Side-chain changes in a minibinder against a bacterial DUF2255 family protein

Target sequence: MEVVELHTQDEKGETVTTRLWIVDDEGYQYLRVGADGSGWFSRLQANGSFEMTRDGVTARYETVLRRDKSDRINDLMQVKYTWGDSLIGTLVGSREKSIPIELHPLS

Starting binder sequence: QEEEEEEVKEEFMAQFQFDEEDYRKALKKLKKNPKLLIKLLKIVVKAFIRFGNNPDDRRFIIAAIRFLINVYRSRRR

Modelled complex:
């Protein structure tokens, strides 16, 4: 299972690193957050842009929320993470309100 | 024991995309719902049968098992 590192800044400007799952679709990378949000998602929104490390490569991104792709990204996460996605889905409940986060590289 | 519990927590959070708040909510939910704990255990057993020979999946399976043991111990209080 692939785990990427999201690097955001807290209110004091200190870096907080969060390990996340990632899928690829249509040339973009996607993260997923539950409908209730999360600490890393709040930091992501406050920061506006952030760094992510994947396969040892660190790059900077901004985001577009793709609520229209919730079913698609949920399917891709299930295919990639299989039993791990099933475990977490069972533990946290419904994924129908999850929010795909489309990553756009900053050049 | 407390050091082991923290290690189990941190490993589970890292492998399964959990932050501290997610972990706290999960423990609270599982304390109140032993049927859910059984359901999670079934998923992990099936994963071991199907993916147990893959070293990467094995690492995640172990992390999940340790988490469920942690939950079981916390429920007895």
């Amino acid at each position: 299972m692939e785990v990427v590192e999201l690097h955001t800044q807290d209110e004091k400007g200190e870096t907080v690193t969060t390990r996340l799952w990632i899928v690829d679709d249509e040339g973009y990378q996607y993260l997923r957050v539950g409908a209730d949000g999360s600490g890393w998602f709040s930091r992501l929104q406050a920061n506006g842009s952030f760094e992510m490390t994947r396969d040892g490569v660190t790059a900077r991104y901004e985001t577009v929320l793709r609520r229209d792709k919730s079913d698609r990204i949920n399917d891709l996460m299930q295919v990639k993470y299989t039993w791990g996605d099933s475990l977490i889905g069972t533990l946290v409940g419904s994924r129908e309100k999850s929010i795909p986060i489309e990553l756009h590289p900053l050049s | 024991q407390e050091e082991e519990e923290e290690e189990v927590k941190e490993e589970f959070m890292a492998q399964f995309q959990f932050d501290e708040e997610d972990y706290r909510k999960a423990l609270k939910k599982l304390k109140k719902n032993p049927k859910l704990l059984i359901k999670l255990l079934k998923i992990v057993v099936k994963a071991f049968i199907r993916f147990g020979n893959n070293p990467d999946d094995r690492r995640f399976i172990i992390a999940a098992i340790r988490f469920l043991i942690n939950v079981y111990r916390s429920r007895r209080r």

The site on the target included a helical stretch from W83 to V92, strand residues R19, L20 and R32, and nearby positions such as M1, W21, S38 and W40. The 77-residue binder faced it with four helices and the loop after its first helix. All structures here were computed, and every statement about binding is a prediction drawn from a modeled interface, with nothing measured. Each mutant was built on the best design so far and compared with it, and all substitutions were in the binder.

The first mutant combined K39R and F60V. In the third helix, K39 lay against target T90, and in the fourth, F60 packed on target M1 and W83. Computed binding stayed about the same, so the starting design was kept. Both new side chains made the old contacts, although binder D57 lost its hydrogen bond to target W83. A large aromatic ring at position 60 seemed dispensable.

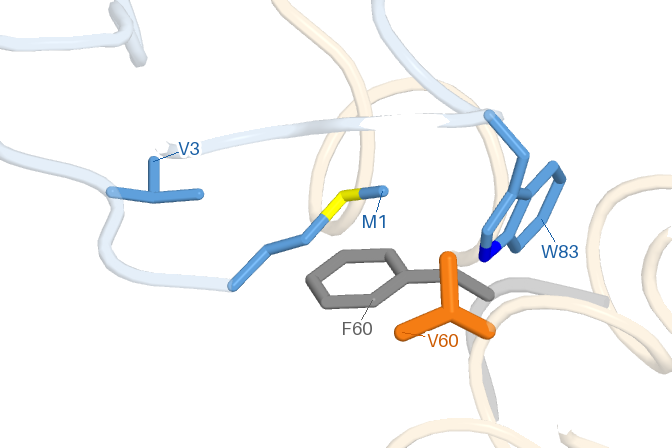
F60V beside target M1, V3 and W83, with the old side chain in gray, the new one in orange and target residues in blue. Here and below, any dashes link polar atoms that lie close in one sampled model; some don't hold up in repeat predictions, and the text doesn't count them.

F60P replaced that same phenylalanine, on target M1 and W83, with proline. This mutant was expected to be a stronger binder and became the best design so far. Proline kept both contacts, while binder F16 gained target M1 and G84 and binder A64 reached target W83. Its compact, rigid ring may have let the neighbors settle closer. Small size may not be the whole story, since valine had brought no gain alongside K39R.

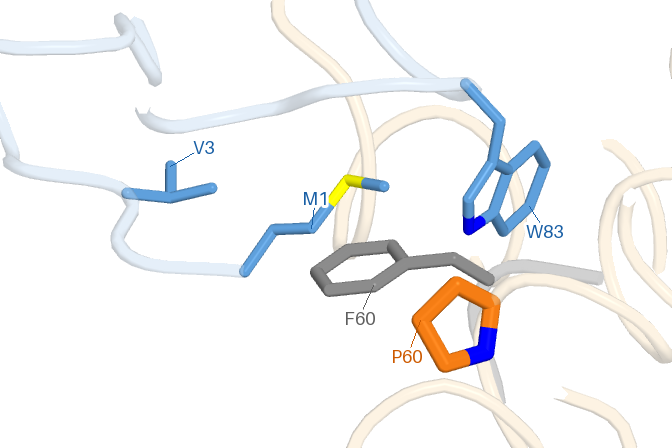
F60P with target M1, V3 and W83.

E21F put an aromatic ring in the second helix, where the glutamate had only grazed target G39. The mutant was predicted to bind worse. The phenylalanine found no lasting partner, and binder A64 came off target W83. A hydrophobic group with nowhere to be buried probably offered nothing in return for the lost charge.

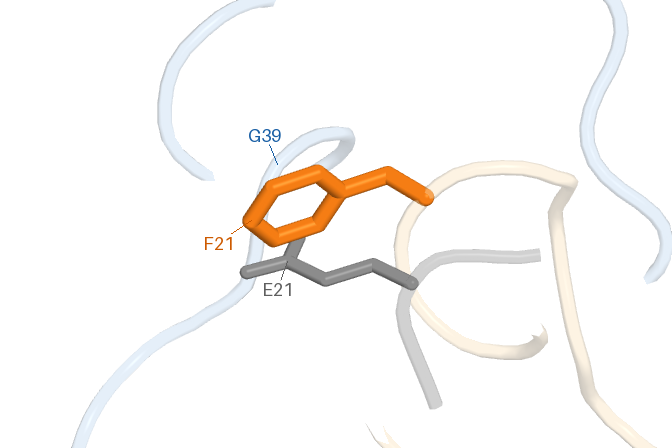
E21F near target G39.

A14V and Q15N came together in the first helix. A14 had brushed target V3 and R19, and Q15 had brushed target M1, V3 and W21. Computed binding went down. The new residues made the same faint contacts, which left the drop unexplained, though valine and asparagine are both poorer helix formers than the residues they replaced.

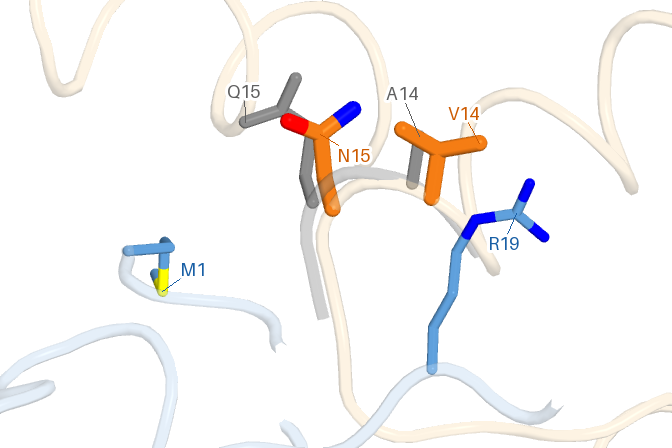
Q15N and A14V with target M1 and R19.

The next mutant paired F16K with I61Q. From the loop, F16 nestled among target M1, W21, W83, G84, L87 and I88, while I61 in the fourth helix rested on target W83. By the model, this mutant was much less likely to bind, and it could not be placed reliably on the target. Burying a charge and an amide in a hydrophobic patch was probably too costly, but the blame could not be divided between them.

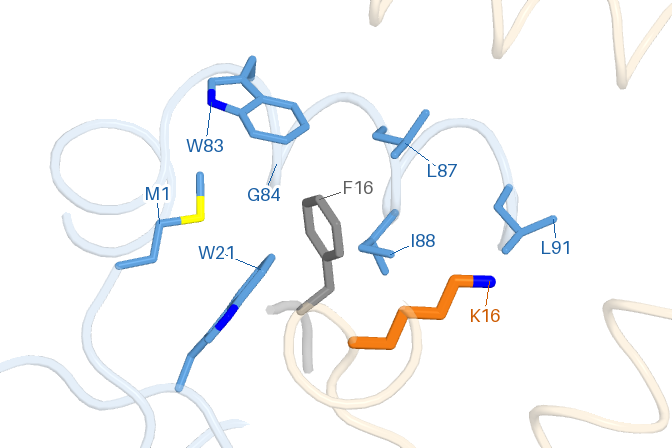
F16K among target M1, W21, W83, G84, L87, I88 and L91.

A14E and L36R changed the alanine that skimmed target V3 and R19 and a third-helix leucine that packed on target T90. The pair was computed to be unfavorable. E14 lay against target R19 and R36 hydrogen bonded to the backbone of target T90, but binder K29 lost its bond to the backbone of target L91. Other contacts appeared too, including a hydrogen bond from binder D19 to target S38, so the contacts gave no clear explanation.

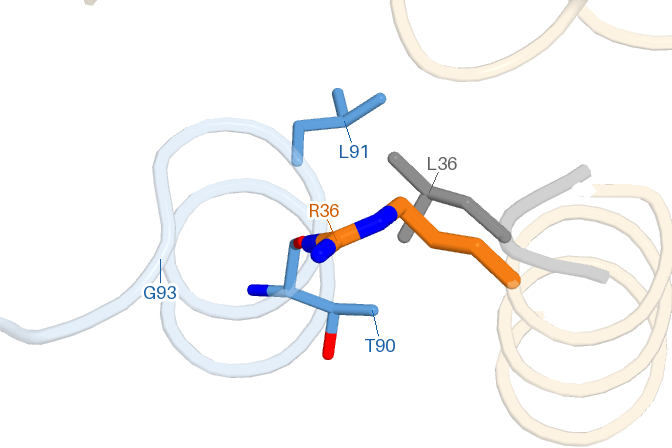
L36R with target T90, L91 and G93.

F16L and P60F put leucine in the hydrophobic hollow around target W21 and W83 and restored phenylalanine where proline touched target M1 and W83. The result was expected to be a much weaker binder. L16 held only target W21 and I88, while F60 spread over target M1, W21, W83 and G84. Binder F12, A64 and F67 each lost a contact. The ring at 60 apparently moved into space that F16 had filled, without making up for it.

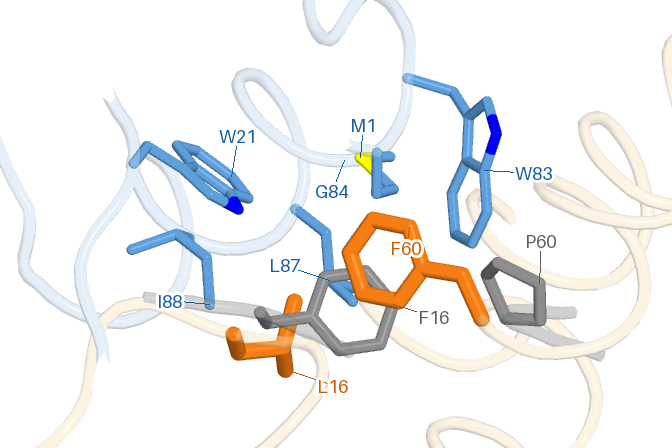
F16L and P60F with target M1, W21, W83, G84, L87 and I88.

I61Y alone exchanged the isoleucine on target W83 for tyrosine. Computed binding fell sharply. Tyrosine both packed on the tryptophan and hydrogen bonded to it, but in the third helix binder K39 lost target T90 and binder I43 lost target L87. The larger side chain likely shifted the binder, at a cost that new contacts near target V92 did not cover.

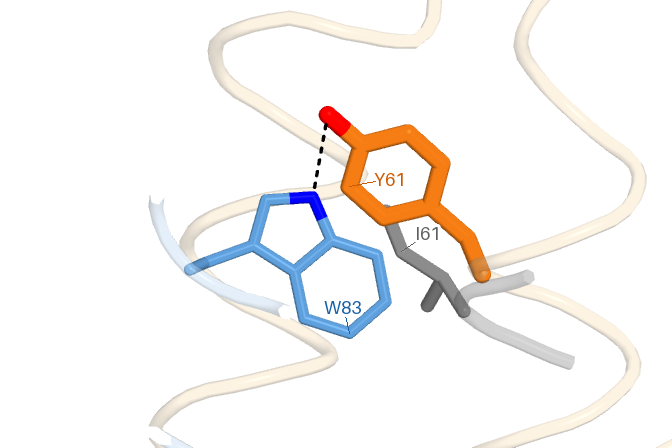
I61Y beside target W83.

M13H and Q17V were tried together. M13, in the first helix, hardly reached target R19, whereas Q17 in the loop packed on target L20 and W21 and hydrogen bonded to the backbone of target W21 and R32. This mutant was predicted to bind worse. Histidine remained marginal, and valine kept the packing without the hydrogen bonds. Losing the glutamine amide was the likelier cause, although it was not tested alone.

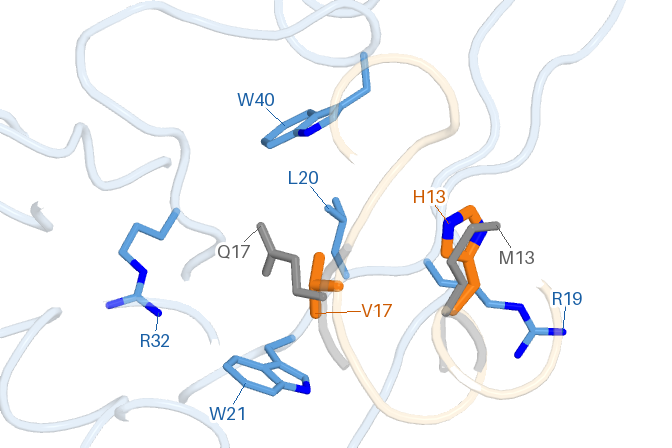
Q17V and M13H with target R19, L20, W21, R32 and W40.

D19T and P60Y altered a loop aspartate in light contact with target T18 and W40 and the proline on target M1 and W83. The model made binding far less likely and found no dependable arrangement for the complex. Tyrosine may have crowded the area around target W83, in keeping with the advantage of proline over phenylalanine, but the lost aspartate could also have mattered.

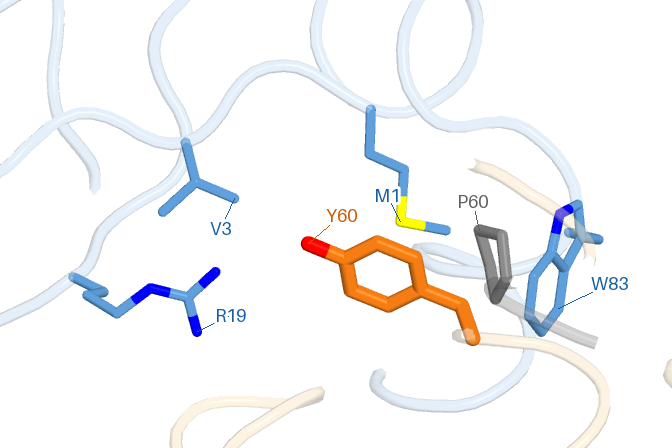
P60Y with target M1, V3, R19 and W83.

I43N put a small polar side chain in the third helix, where isoleucine packed on target L87 and T90. It was computed to be strongly unfavorable. Asparagine made no stable contact, binder F12 and F16 lost some packing, and binder Q17 lost its bond to target W21. Hydrophobic contact here probably helped seat the whole binder against the target helix.

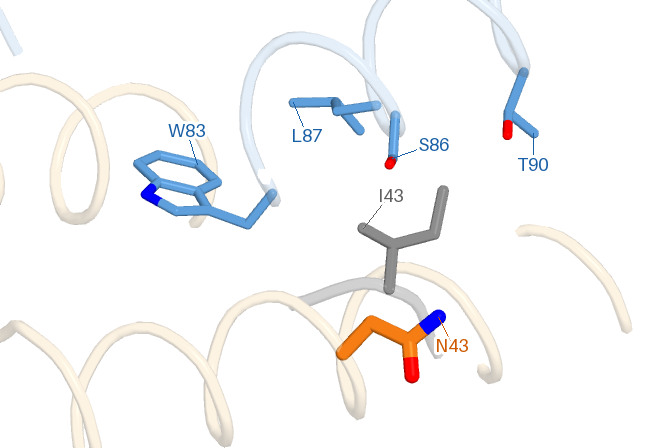
I43N with target W83, S86, L87 and T90.

The following mutant carried K29R and F51Y. In the second helix, K29 hydrogen bonded to the backbone of target L91, and in the third, F51 packed on target W83. Computed binding went up, making this the best design so far. R29 bonded to the backbone of both target T90 and L91 and lay against target V92, while Y51 stayed on the tryptophan. Binder F18 and D22 also reached target V92. Arginine can offer several hydrogen bonds to the free carbonyls at the end of a helix, a plausible source of the gain, though tyrosine may have contributed.

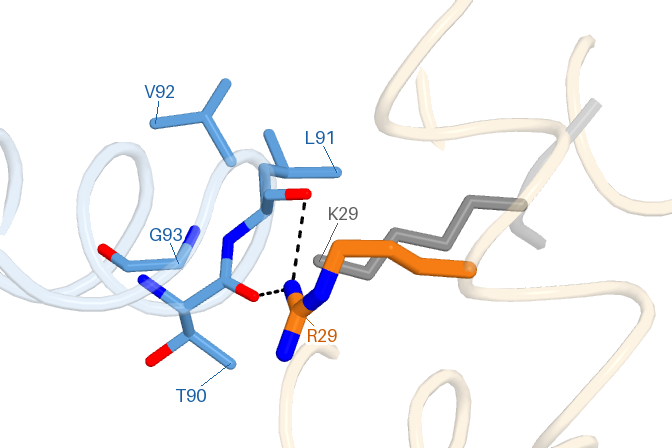
K29R with target T90, L91, V92 and G93.

Q15F and D57Q changed a first-helix residue with a backbone hydrogen bond to target W21 and a fourth-helix residue hydrogen bonded to target W83. This mutant was predicted to bind better and took over as the best design so far. Both bonds survived, and F15 added packing on target M1. Binder D19 now bonded to target S38 and W40, although binder F12, F16 and F18 each gave up a contact. Covering the methionine with an aromatic ring may have helped, but neither substitution was tested separately.

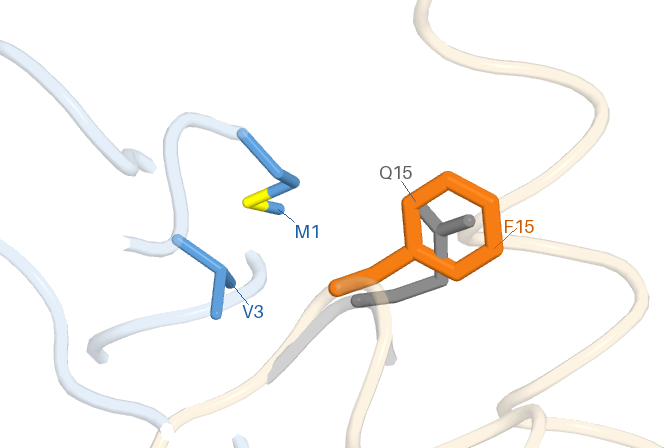
Q15F with target M1 and V3.

F12I and Y51F replaced a first-helix phenylalanine on target L87 and I88 and removed the hydroxyl from the tyrosine on target W83. A much weaker binder was expected. I12 had no consistent contact, while F51 still packed on the tryptophan. The salt bridge from binder E10 to target R19 disappeared, as did the contacts of binder D19 with target W40. Isoleucine was probably too short to reach the target helix, though the missing hydroxyl could have added to the loss.

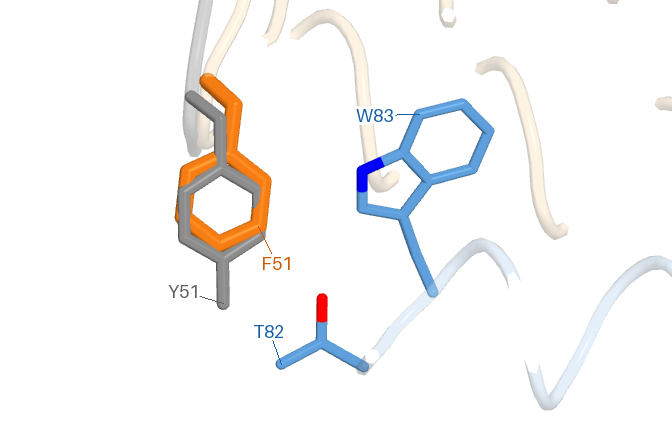
Y51F with target T82 and W83.

F18L and E21L put leucines in place of a loop phenylalanine on target I88 and L91 and the glutamate that grazed target G37 and S38. By the model, the mutant was less likely to bind. Neither leucine held on to the target, and binder D19 lost its bonds to target S38 and W40. The ring at 18 may have been supporting the loop as well as covering the target helix, although E21F had shown that a hydrophobic residue at 21 could hurt by itself.

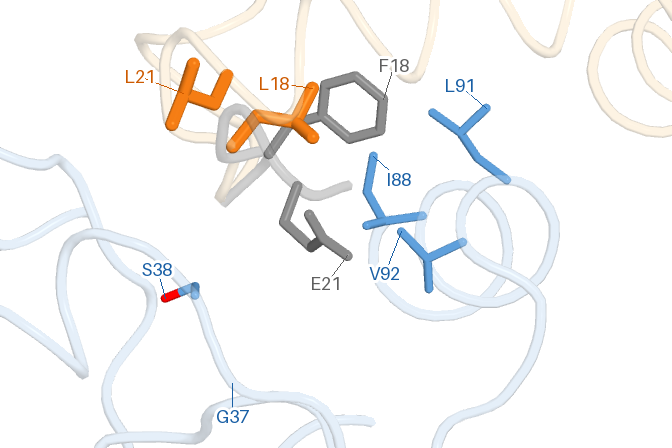
F18L and E21L with target G37, S38, I88, L91 and V92.

F12I then appeared with F18W, changing the phenylalanine on target L87 and I88 and the one on target I88 and L91. Computed binding dropped steeply. I12 again failed to engage, W18 kept only target L91, and binder F16 lost target M1 and W21. Both mutants containing F12I lost the salt bridge to target R19, which suggested a role for F12 in positioning the first helix and left the effect of tryptophan uncertain.

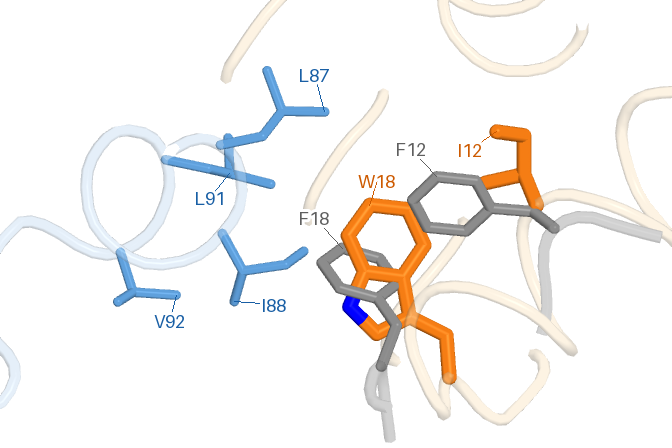
F18W and F12I with target L87, I88, L91 and V92.

D19Q and E21M replaced the aspartate bonded to target S38 and W40 and the glutamate at the edge of target G37 and S38. The mutant was predicted to bind far worse. Q19 moved to target R32 and R95, M21 packed on target V92, and binder Q17 lost both its bonds to the target backbone. The loop seemed to have slipped out of position, perhaps because it relied on the short aspartate as an anchor, though methionine may have shared the blame.

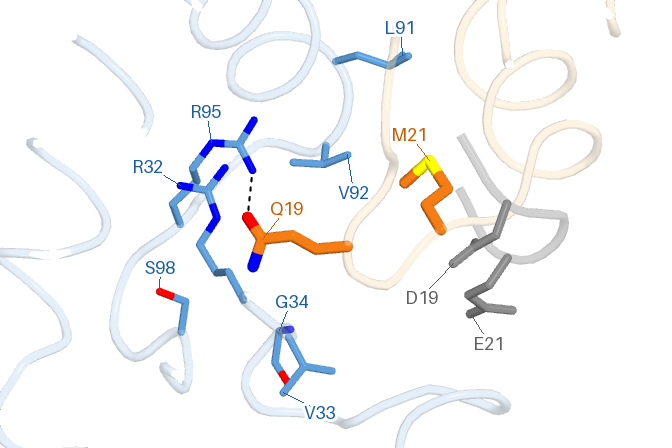
D19Q and E21M with target R32, V33, G34, L91, V92, R95 and S98, with the old binder overlaid on the new pose.

The best design overall carried Q15F, K29R, F51Y, D57Q and F60P. It was expected to be a much stronger binder than the starting design, and its modeled interface was confident.

Final binder sequence: QEEEEEEVKEEFMAFFQFDEEDYRKALKRLKKNPKLLIKLLKIVVKAFIRYGNNPDQRRPIIAAIRFLINVYRSRRR

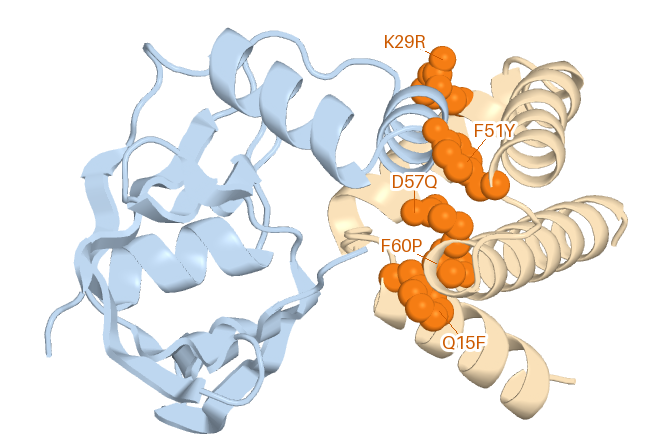
The whole final complex, with the target in pale blue, the binder in pale orange and the side chains that differ from the start as orange spheres.

For this target, the predictions favored close hydrophobic packing along W83, L87, I88 and L91. On the binder, that meant phenylalanines at 12, 16 and 18, isoleucines at 43 and 61, and a compact proline at 60. Around this core they favored Q17 bonding to the backbone of target W21 and R32, D19 bonding to target S38 and W40, and R29 meeting the end of the target helix. F15 over target M1, and Y51 and Q57 at target W83, also belonged to the favored design, though these and R29 each arrived as part of a pair.

The predictions argued against polar residues in the hydrophobic core, bulky aromatics at binder positions 60 and 61, smaller replacements for the core phenylalanines, and hydrophobic residues at binder position 21. The single substitutions F60P, E21F, I61Y and I43N gave the clearest evidence, and the rest relied on paired changes.